A tryptophan on a strand, with arginines and a valine close behind it in the chain, is the most distinctive feature of this site. It offers a broad aromatic surface in a neighborhood that also holds bare charge, so a binder here has to satisfy both greasy and polar partners. The target is a DUF861 domain-containing protein from Pseudomonadota, and the binder is a nanobody. Everything said here about structure or binding was computed; none of it was measured.

Target sequence: MIAGAPEVQVRNFFTDPSQQFFAGRWSATRGKWRVRYTENELCVMTSGRVTIESVTGERSSFGPGEAFVVPAGFAGTWEVVEDCSKIYAVFEARP

Starting nanobody: EVQLVESGGGLVQAGGSLRLSCVASGITYGLYFMAWYRQPPGNERDWVATIINELPQYADSVKGRFTVSRDNAKNTLYLQMNSLEPEDTATYYCWDLRRNIWGQGTLVTVSS

Residues are numbered sequentially along each chain shown, not by an antibody scheme. The tryptophan is target W33. In the starting model, the nanobody's CDR2 covered it with L55, which also touched target M1, P6 and V8, while I52 lay on target V8 and V10. N53 hydrogen-bonded to target W26, and Q57 to the backbone of V8. From CDR1, Y32 bonded to target T38, F33 rested on V10, and Y29 and G30 met E92. In CDR3, R98 and R99 formed salt bridges with target E39 and E92. This design was the first incumbent.

**Mutant 1: N100Q**

The change at N100, in CDR3, was predicted to be deleterious, and the incumbent stayed. N100 had made no lasting contact with the target, so there was no interaction to lose. The model of Q100 was too uncertain to show what the longer side chain did instead. The contacts therefore do not explain the result.

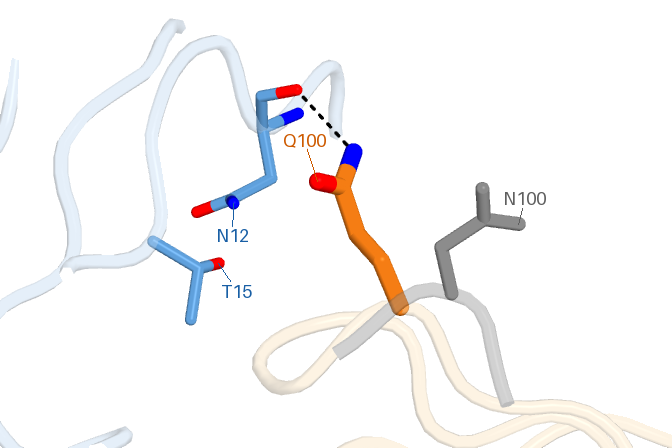
Close-up of N100Q near target N12 and T15, with the old side chain in gray, the new one in orange and the target's residues in blue. Throughout, dashed lines are the polar contacts of just the one model drawn; the text goes by what most predictions agree on, which may be fewer bonds.

**Mutant 2: G30M**

This CDR1 mutant was predicted to bind worse than the incumbent, which was kept. G30 had used its backbone to hydrogen-bond to target E92. No dependable placement emerged for M30. A likely reason is size: methionine puts a bulky side chain where glycine had none, and that may have disturbed the close backbone approach.

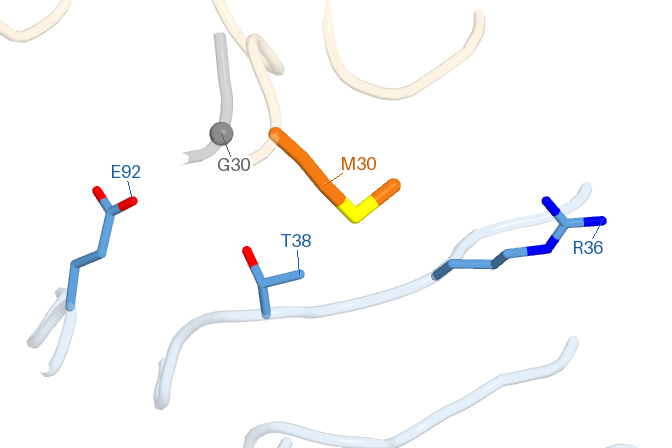
Close-up of G30M with target R36, T38 and E92.

**Mutant 3: L55M**

Replacing L55 in CDR2 was computed to be strongly unfavorable, so leucine remained in the incumbent. L55 had rested on target M1, P6, V8 and W33, a largely nonpolar patch. Methionine is nonpolar too, so lost greasiness cannot be the whole story. Its longer, unbranched shape perhaps filled the patch less well, though the uncertain model of M55 cannot confirm this.

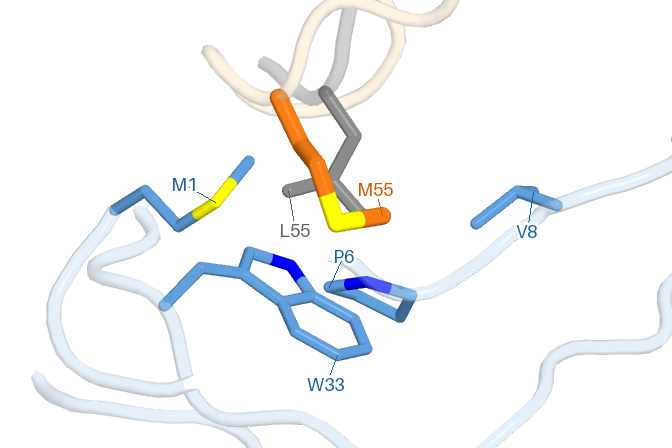
Close-up of L55M with target M1, P6, V8 and W33.

**Mutant 4: Y29G**

The change was predicted to be beneficial, and G29 was carried forward into a new incumbent. In CDR1, Y29 had lain against target E92; G29 instead made a backbone hydrogen bond to the same glutamate. Nearby, the side chain of T28 gained a hydrogen bond to the backbone of target A93, and the backbone of G30 gained one to T38. Glycine's small size probably let this stretch come closer to the target.

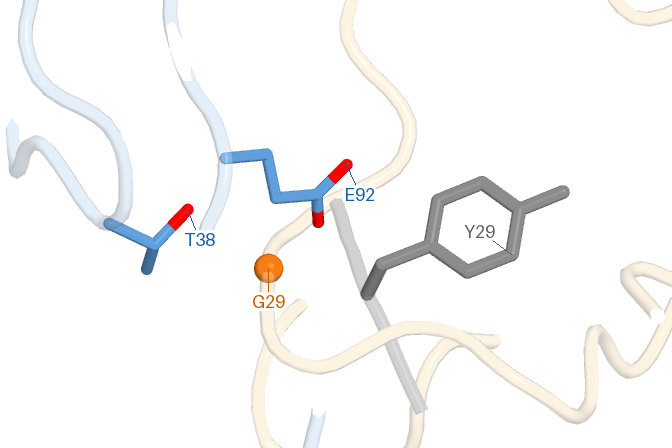
Close-up of Y29G with target T38 and E92.

**Mutant 5: I52T**

At I52, in CDR2, threonine was predicted to bind much worse, and the incumbent was unchanged. Isoleucine had covered target V8 and V10, two nonpolar side chains. T52 could not be placed with confidence, but it is smaller and more polar, so it was probably a poorer cover for the valines.

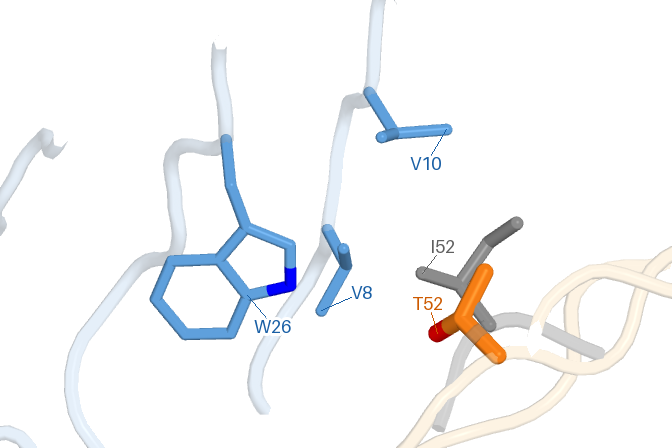
Close-up of I52T, laid onto the earlier design's pose, with target V8, V10 and W26.

**Mutant 6: I27F**

This CDR1 change was predicted to be neutral, and I27 was retained. Isoleucine had only grazed target E92, and F27 made no lasting contact. The model also lost the hydrogen bonds from T28 to the backbone of A93, from the backbone of G30 to T38, and from Y32 to the backbone of R36. Why losing them cost nothing overall is not clear from the contacts.

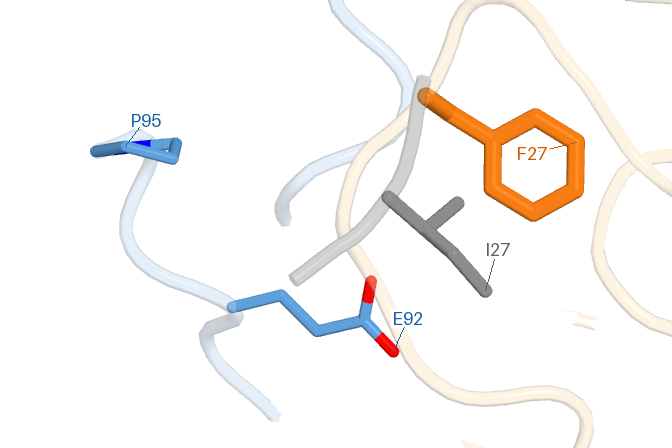
Close-up of I27F with target E92 and P95.

**Mutant 7: T28E + R98Y**

Together these changes were computed to be strongly unfavorable, and neither was kept. T28, in CDR1, had bonded to the backbone of target A93 and touched R94 and P95. R98, in CDR3, had paired its charge with target E39, rested on N12 and F22, and used its backbone to bond to T15. Neither new side chain had a trustworthy position. The pair removed a positive charge and added a negative one near target acids, which may have hurt, but the mutant cannot show which change mattered.

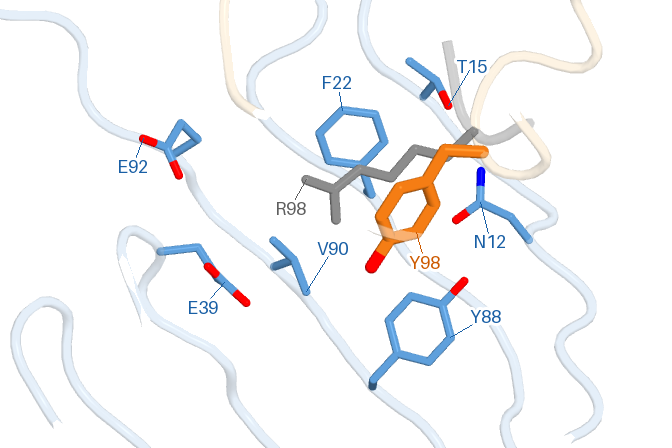
Close-up of R98Y with target N12, T15, F22, E39, Y88, V90 and E92.

**Mutant 8: Y32L + E54R**

The double mutant was predicted to bind far worse, leaving the incumbent as it was. Y32, in CDR1, had hydrogen-bonded to target T38 and to the backbone of R36, and had lain against E39. E54, in CDR2, had rested on W33. Neither replacement could be modelled reliably. Leucine cannot make side-chain hydrogen bonds, and arginine adds positive charge near target R34 and R36; either could have contributed, and their shares were not separated.

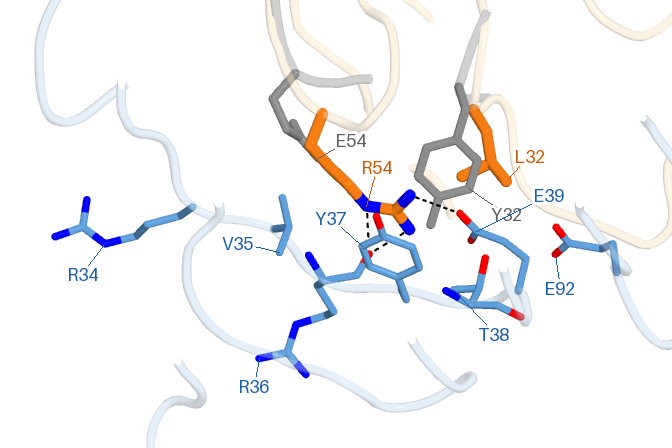
Close-up of Y32L and E54R with target R34, V35, R36, Y37, T38, E39 and E92.

**Mutant 9: R99G**

Glycine at this CDR3 position was predicted to be severely deleterious, so R99 stayed. The arginine had formed a salt bridge with target E92 and covered Q19 and F22. No dependable pose was available for G99. With no side chain, glycine could supply neither the charge nor the cover, which probably accounts for the loss.

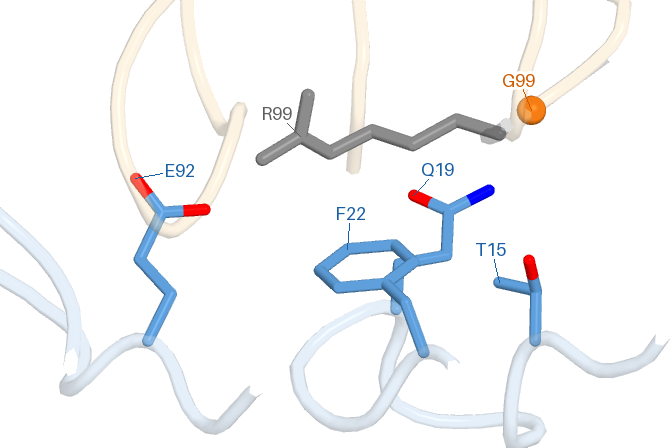
Close-up of R99G, laid onto the earlier design's pose, with target T15, Q19, F22 and E92.

**Mutant 10: Y32Q + F33Y**

This pair was predicted to bind better, and both CDR1 changes entered the incumbent. Q32 kept a hydrogen bond to the backbone of target R36 and contact with E39, but gave up Y32's bonds to T38. Y33 stayed on V10, though it lost F33's contact with Y88. In CDR2, N53 exchanged its bond to W26 for contact with V35 and a bond to the backbone of R36, while E54 came to rest on R34. More polar side chains may suit this mixed, partly charged surface, but the gain belongs to the pair.

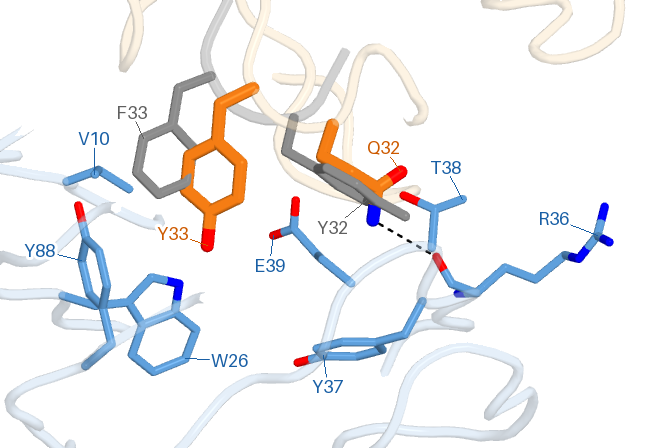
Close-up of Y32Q and F33Y with target V10, W26, R36, Y37, T38, E39 and Y88.

**Mutant 11: G29Y**

Restoring tyrosine at position 29 of CDR1 was computed to be favorable, and Y29 returned to the incumbent. G29 had by then only grazed target T38 and E92, and Y29 only grazed E92. The one clear gain lay elsewhere, where E54 came to rest on target R36. The contacts explain little of the improvement. Since the opposite change had been favorable beside Y32 and F33, the preference here probably depends on the neighbors.

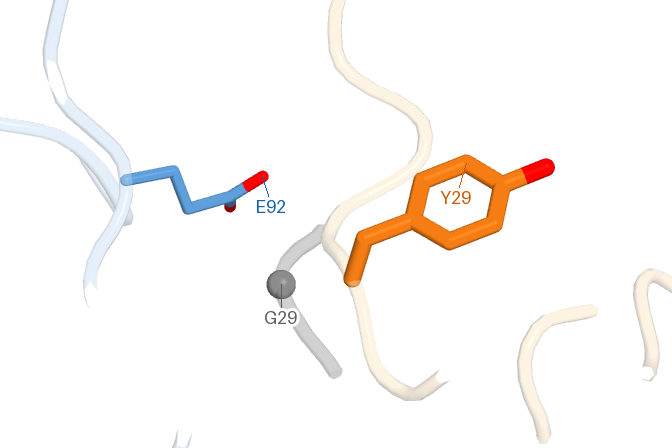
Close-up of G29Y with target E92.

**Mutant 12: Y33K**

The mutant was predicted to be strongly deleterious, and Y33 remained. Lysine still touched target V10, as tyrosine had. Other contacts disappeared: N53's bond to the backbone of R36, E54's contact with R36, and R98's contact with N12. A charged chain in place of an aromatic one is probably a poor match for the nonpolar valine.

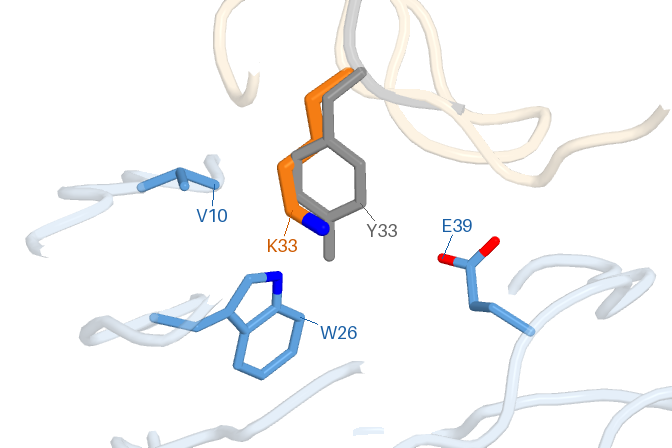
Close-up of Y33K with target V10, W26 and E39.

**Mutant 13: L97I + R98Y**

These CDR3 changes were together predicted to be beneficial, and both were carried forward. L97 had made no lasting contact, whereas I97 grazed target V10 and N12. Y98 gave up the salt bridge to E39 but kept the backbone bonds to N12 and T15, and it covered F22, Y88 and V90. Q32 gained a hydrogen bond to E39, and Y33 one to W26, while I52 lost V10 and E54 lost R34 and V35. An aromatic ring probably suits the F22, Y88 and V90 patch better than a charge does, though the two changes were not tested apart.

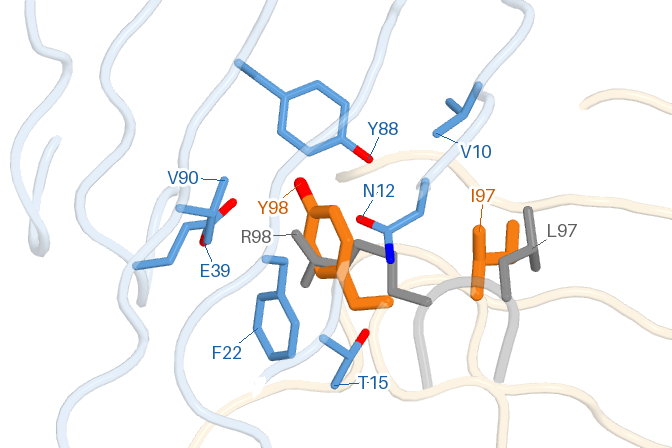
Close-up of L97I and R98Y with target V10, N12, T15, F22, E39, Y88 and V90.

**Mutant 14: N100Q**

In this background the change was predicted to bind better, and Q100 joined the incumbent. N100 still had no steady partner, but Q100 hydrogen-bonded to the backbone of target N12, and I97 settled on V10. The extra length of glutamine probably allowed that reach. The same change had been unfavorable in the starting design, so its value seems to depend on the residues around it.

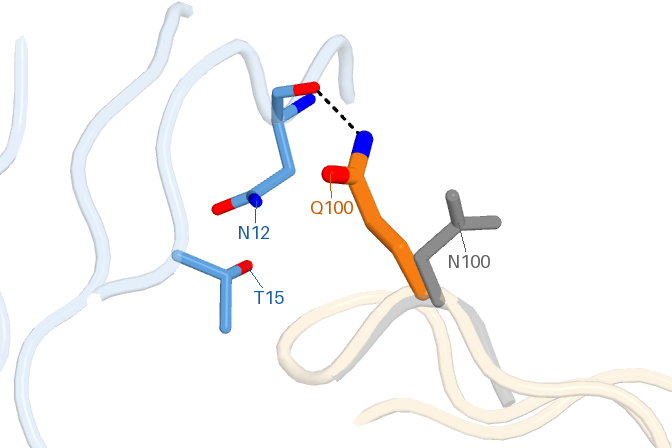
Close-up of N100Q with target N12 and T15.

**Mutant 15: T28A + E54T**

The pair was predicted to be neutral, and neither change was adopted. A28 grazed target P95 just as T28 had. In CDR2, E54 had only brushed R34 and R36, while T54 rested on R34 and hydrogen-bonded to its backbone. That added contact brought no predicted gain, perhaps because it lies at a position where little was at stake.

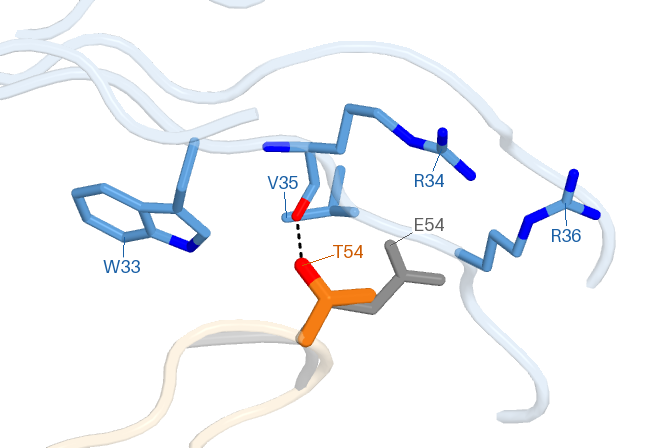
Close-up of E54T with target W33, R34, V35 and R36.

**Mutant 16: E54G + Y98F**

This combination was computed to be strongly unfavorable, so E54 and Y98 stayed. G54 lost even the slight touch on target R34 and R36. F98 kept every contact Y98 had made, including the backbone bonds to N12 and T15, and added N12 to its cover. Elsewhere, Q32 lost E39 and Y33 lost V10, although Y33 gained E39. The missing tyrosine hydroxyl or the more flexible glycine might be involved, but the contacts do not settle it.

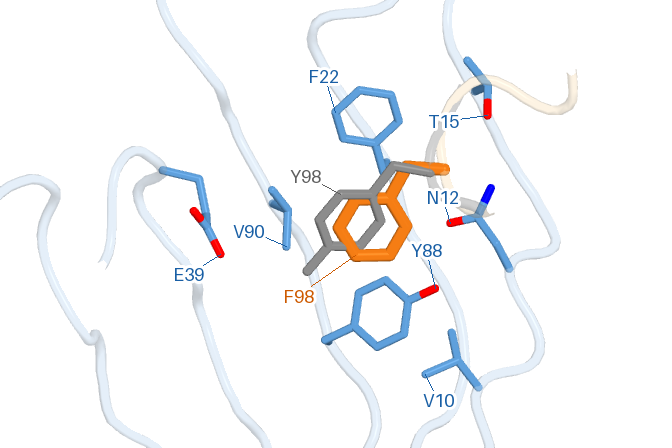
Close-up of Y98F with target V10, N12, T15, F22, E39, Y88 and V90.

**Mutant 17: E54L**

Leucine at this CDR2 position was predicted to make no real difference, and E54 was retained. The glutamate had only skimmed target R34 and R36; L54 lay more fully on R34 and V35. A nonpolar side chain gains from the valine but offers the arginine no charge partner, which may be why the exchange came out even.

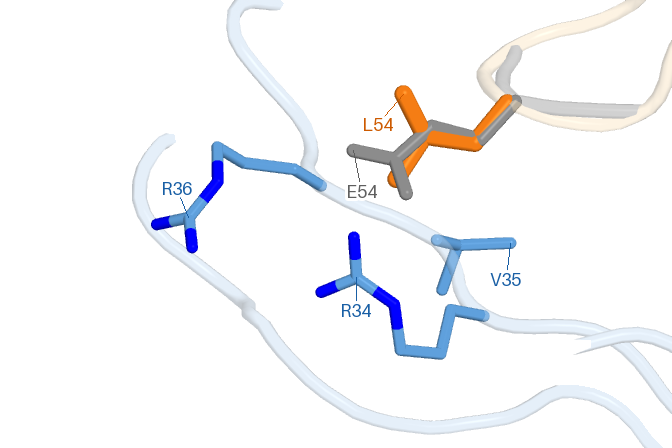
Close-up of E54L with target R34, V35 and R36.

**Mutant 18: N53W**

The change was predicted to be neutral, and the incumbent kept N53. That CDR2 asparagine had touched target V35 and bonded to the backbone of R36. W53 spread over W33, V35, R36 and Y37, and E54 gained W33 and a bond to the backbone of R34. Meanwhile Q32 lost its bonds to R36 and E39. The larger aromatic cover was probably offset by those lost polar contacts.

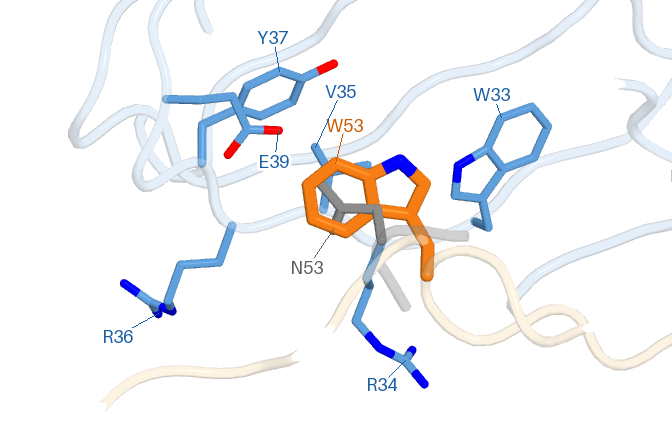
Close-up of N53W with target W33, R34, V35, R36, Y37 and E39.

**The final design**

The overall best was the incumbent that took in Q100. It differs from the start by Y32Q, F33Y, L97I, R98Y and N100Q, and was predicted to bind far better, with a confidently modelled interface.

Final design: EVQLVESGGGLVQAGGSLRLSCVASGITYGLQYMAWYRQPPGNERDWVATIINELPQYADSVKGRFTVSRDNAKNTLYLQMNSLEPEDTATYYCWDIYRQIWGQGTLVTVSS

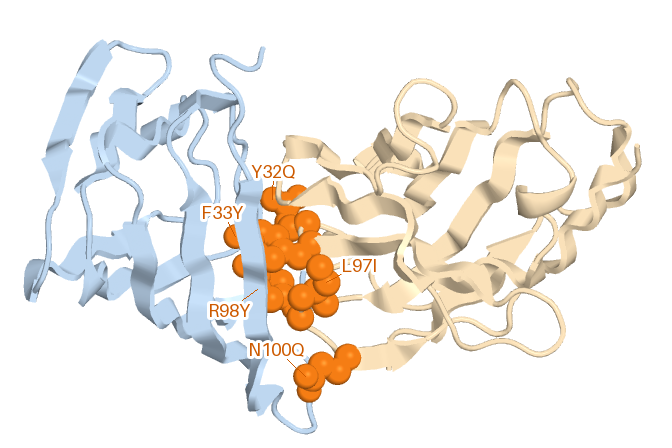
The whole final complex, with the target in pale blue, the binder in pale orange and the side chains that differ from the start as orange spheres.

**What this target wants from a binder**

The predictions favor a nonpolar core in CDR2. Leucine at 55 should cover target P6, V8 and W33, and even methionine was computed to be costly there. Isoleucine at 52 belongs on V8; threonine was strongly disfavored. Q57, never varied, bonds to the backbone of V8 and is a sensible residue to leave alone.

In CDR1, position 33 favors an aromatic side chain against V10 and W26, and lysine should be avoided. Polar glutamine at 32 serves R36 and E39, although its benefit was seen only alongside F33Y. Leucine there fared badly, but only together with E54R. Glycine at 30 is the safer choice over methionine, while the best residue at 29 depends on its neighbors.

In CDR3, R99 should keep its long, charged side chain over Q19 and F22. Tyrosine at 98 suits F22, Y88 and V90 in the final setting, with its backbone bonding to N12 and T15. The evidence is mixed, however: R98Y failed in the predictions beside T28E and succeeded beside L97I, and phenylalanine was tried only with E54G. Glutamine at 100 is favored once those neighbors are in place, not in the starting design.

Position 54 tolerates leucine, and threonine was neutral alongside T28A; arginine and glycine appeared only in unfavorable pairs, so caution is reasonable. Tryptophan at 53 gained contacts without a predicted benefit. Extra contact alone is therefore a weak guide here: what it displaces matters as much.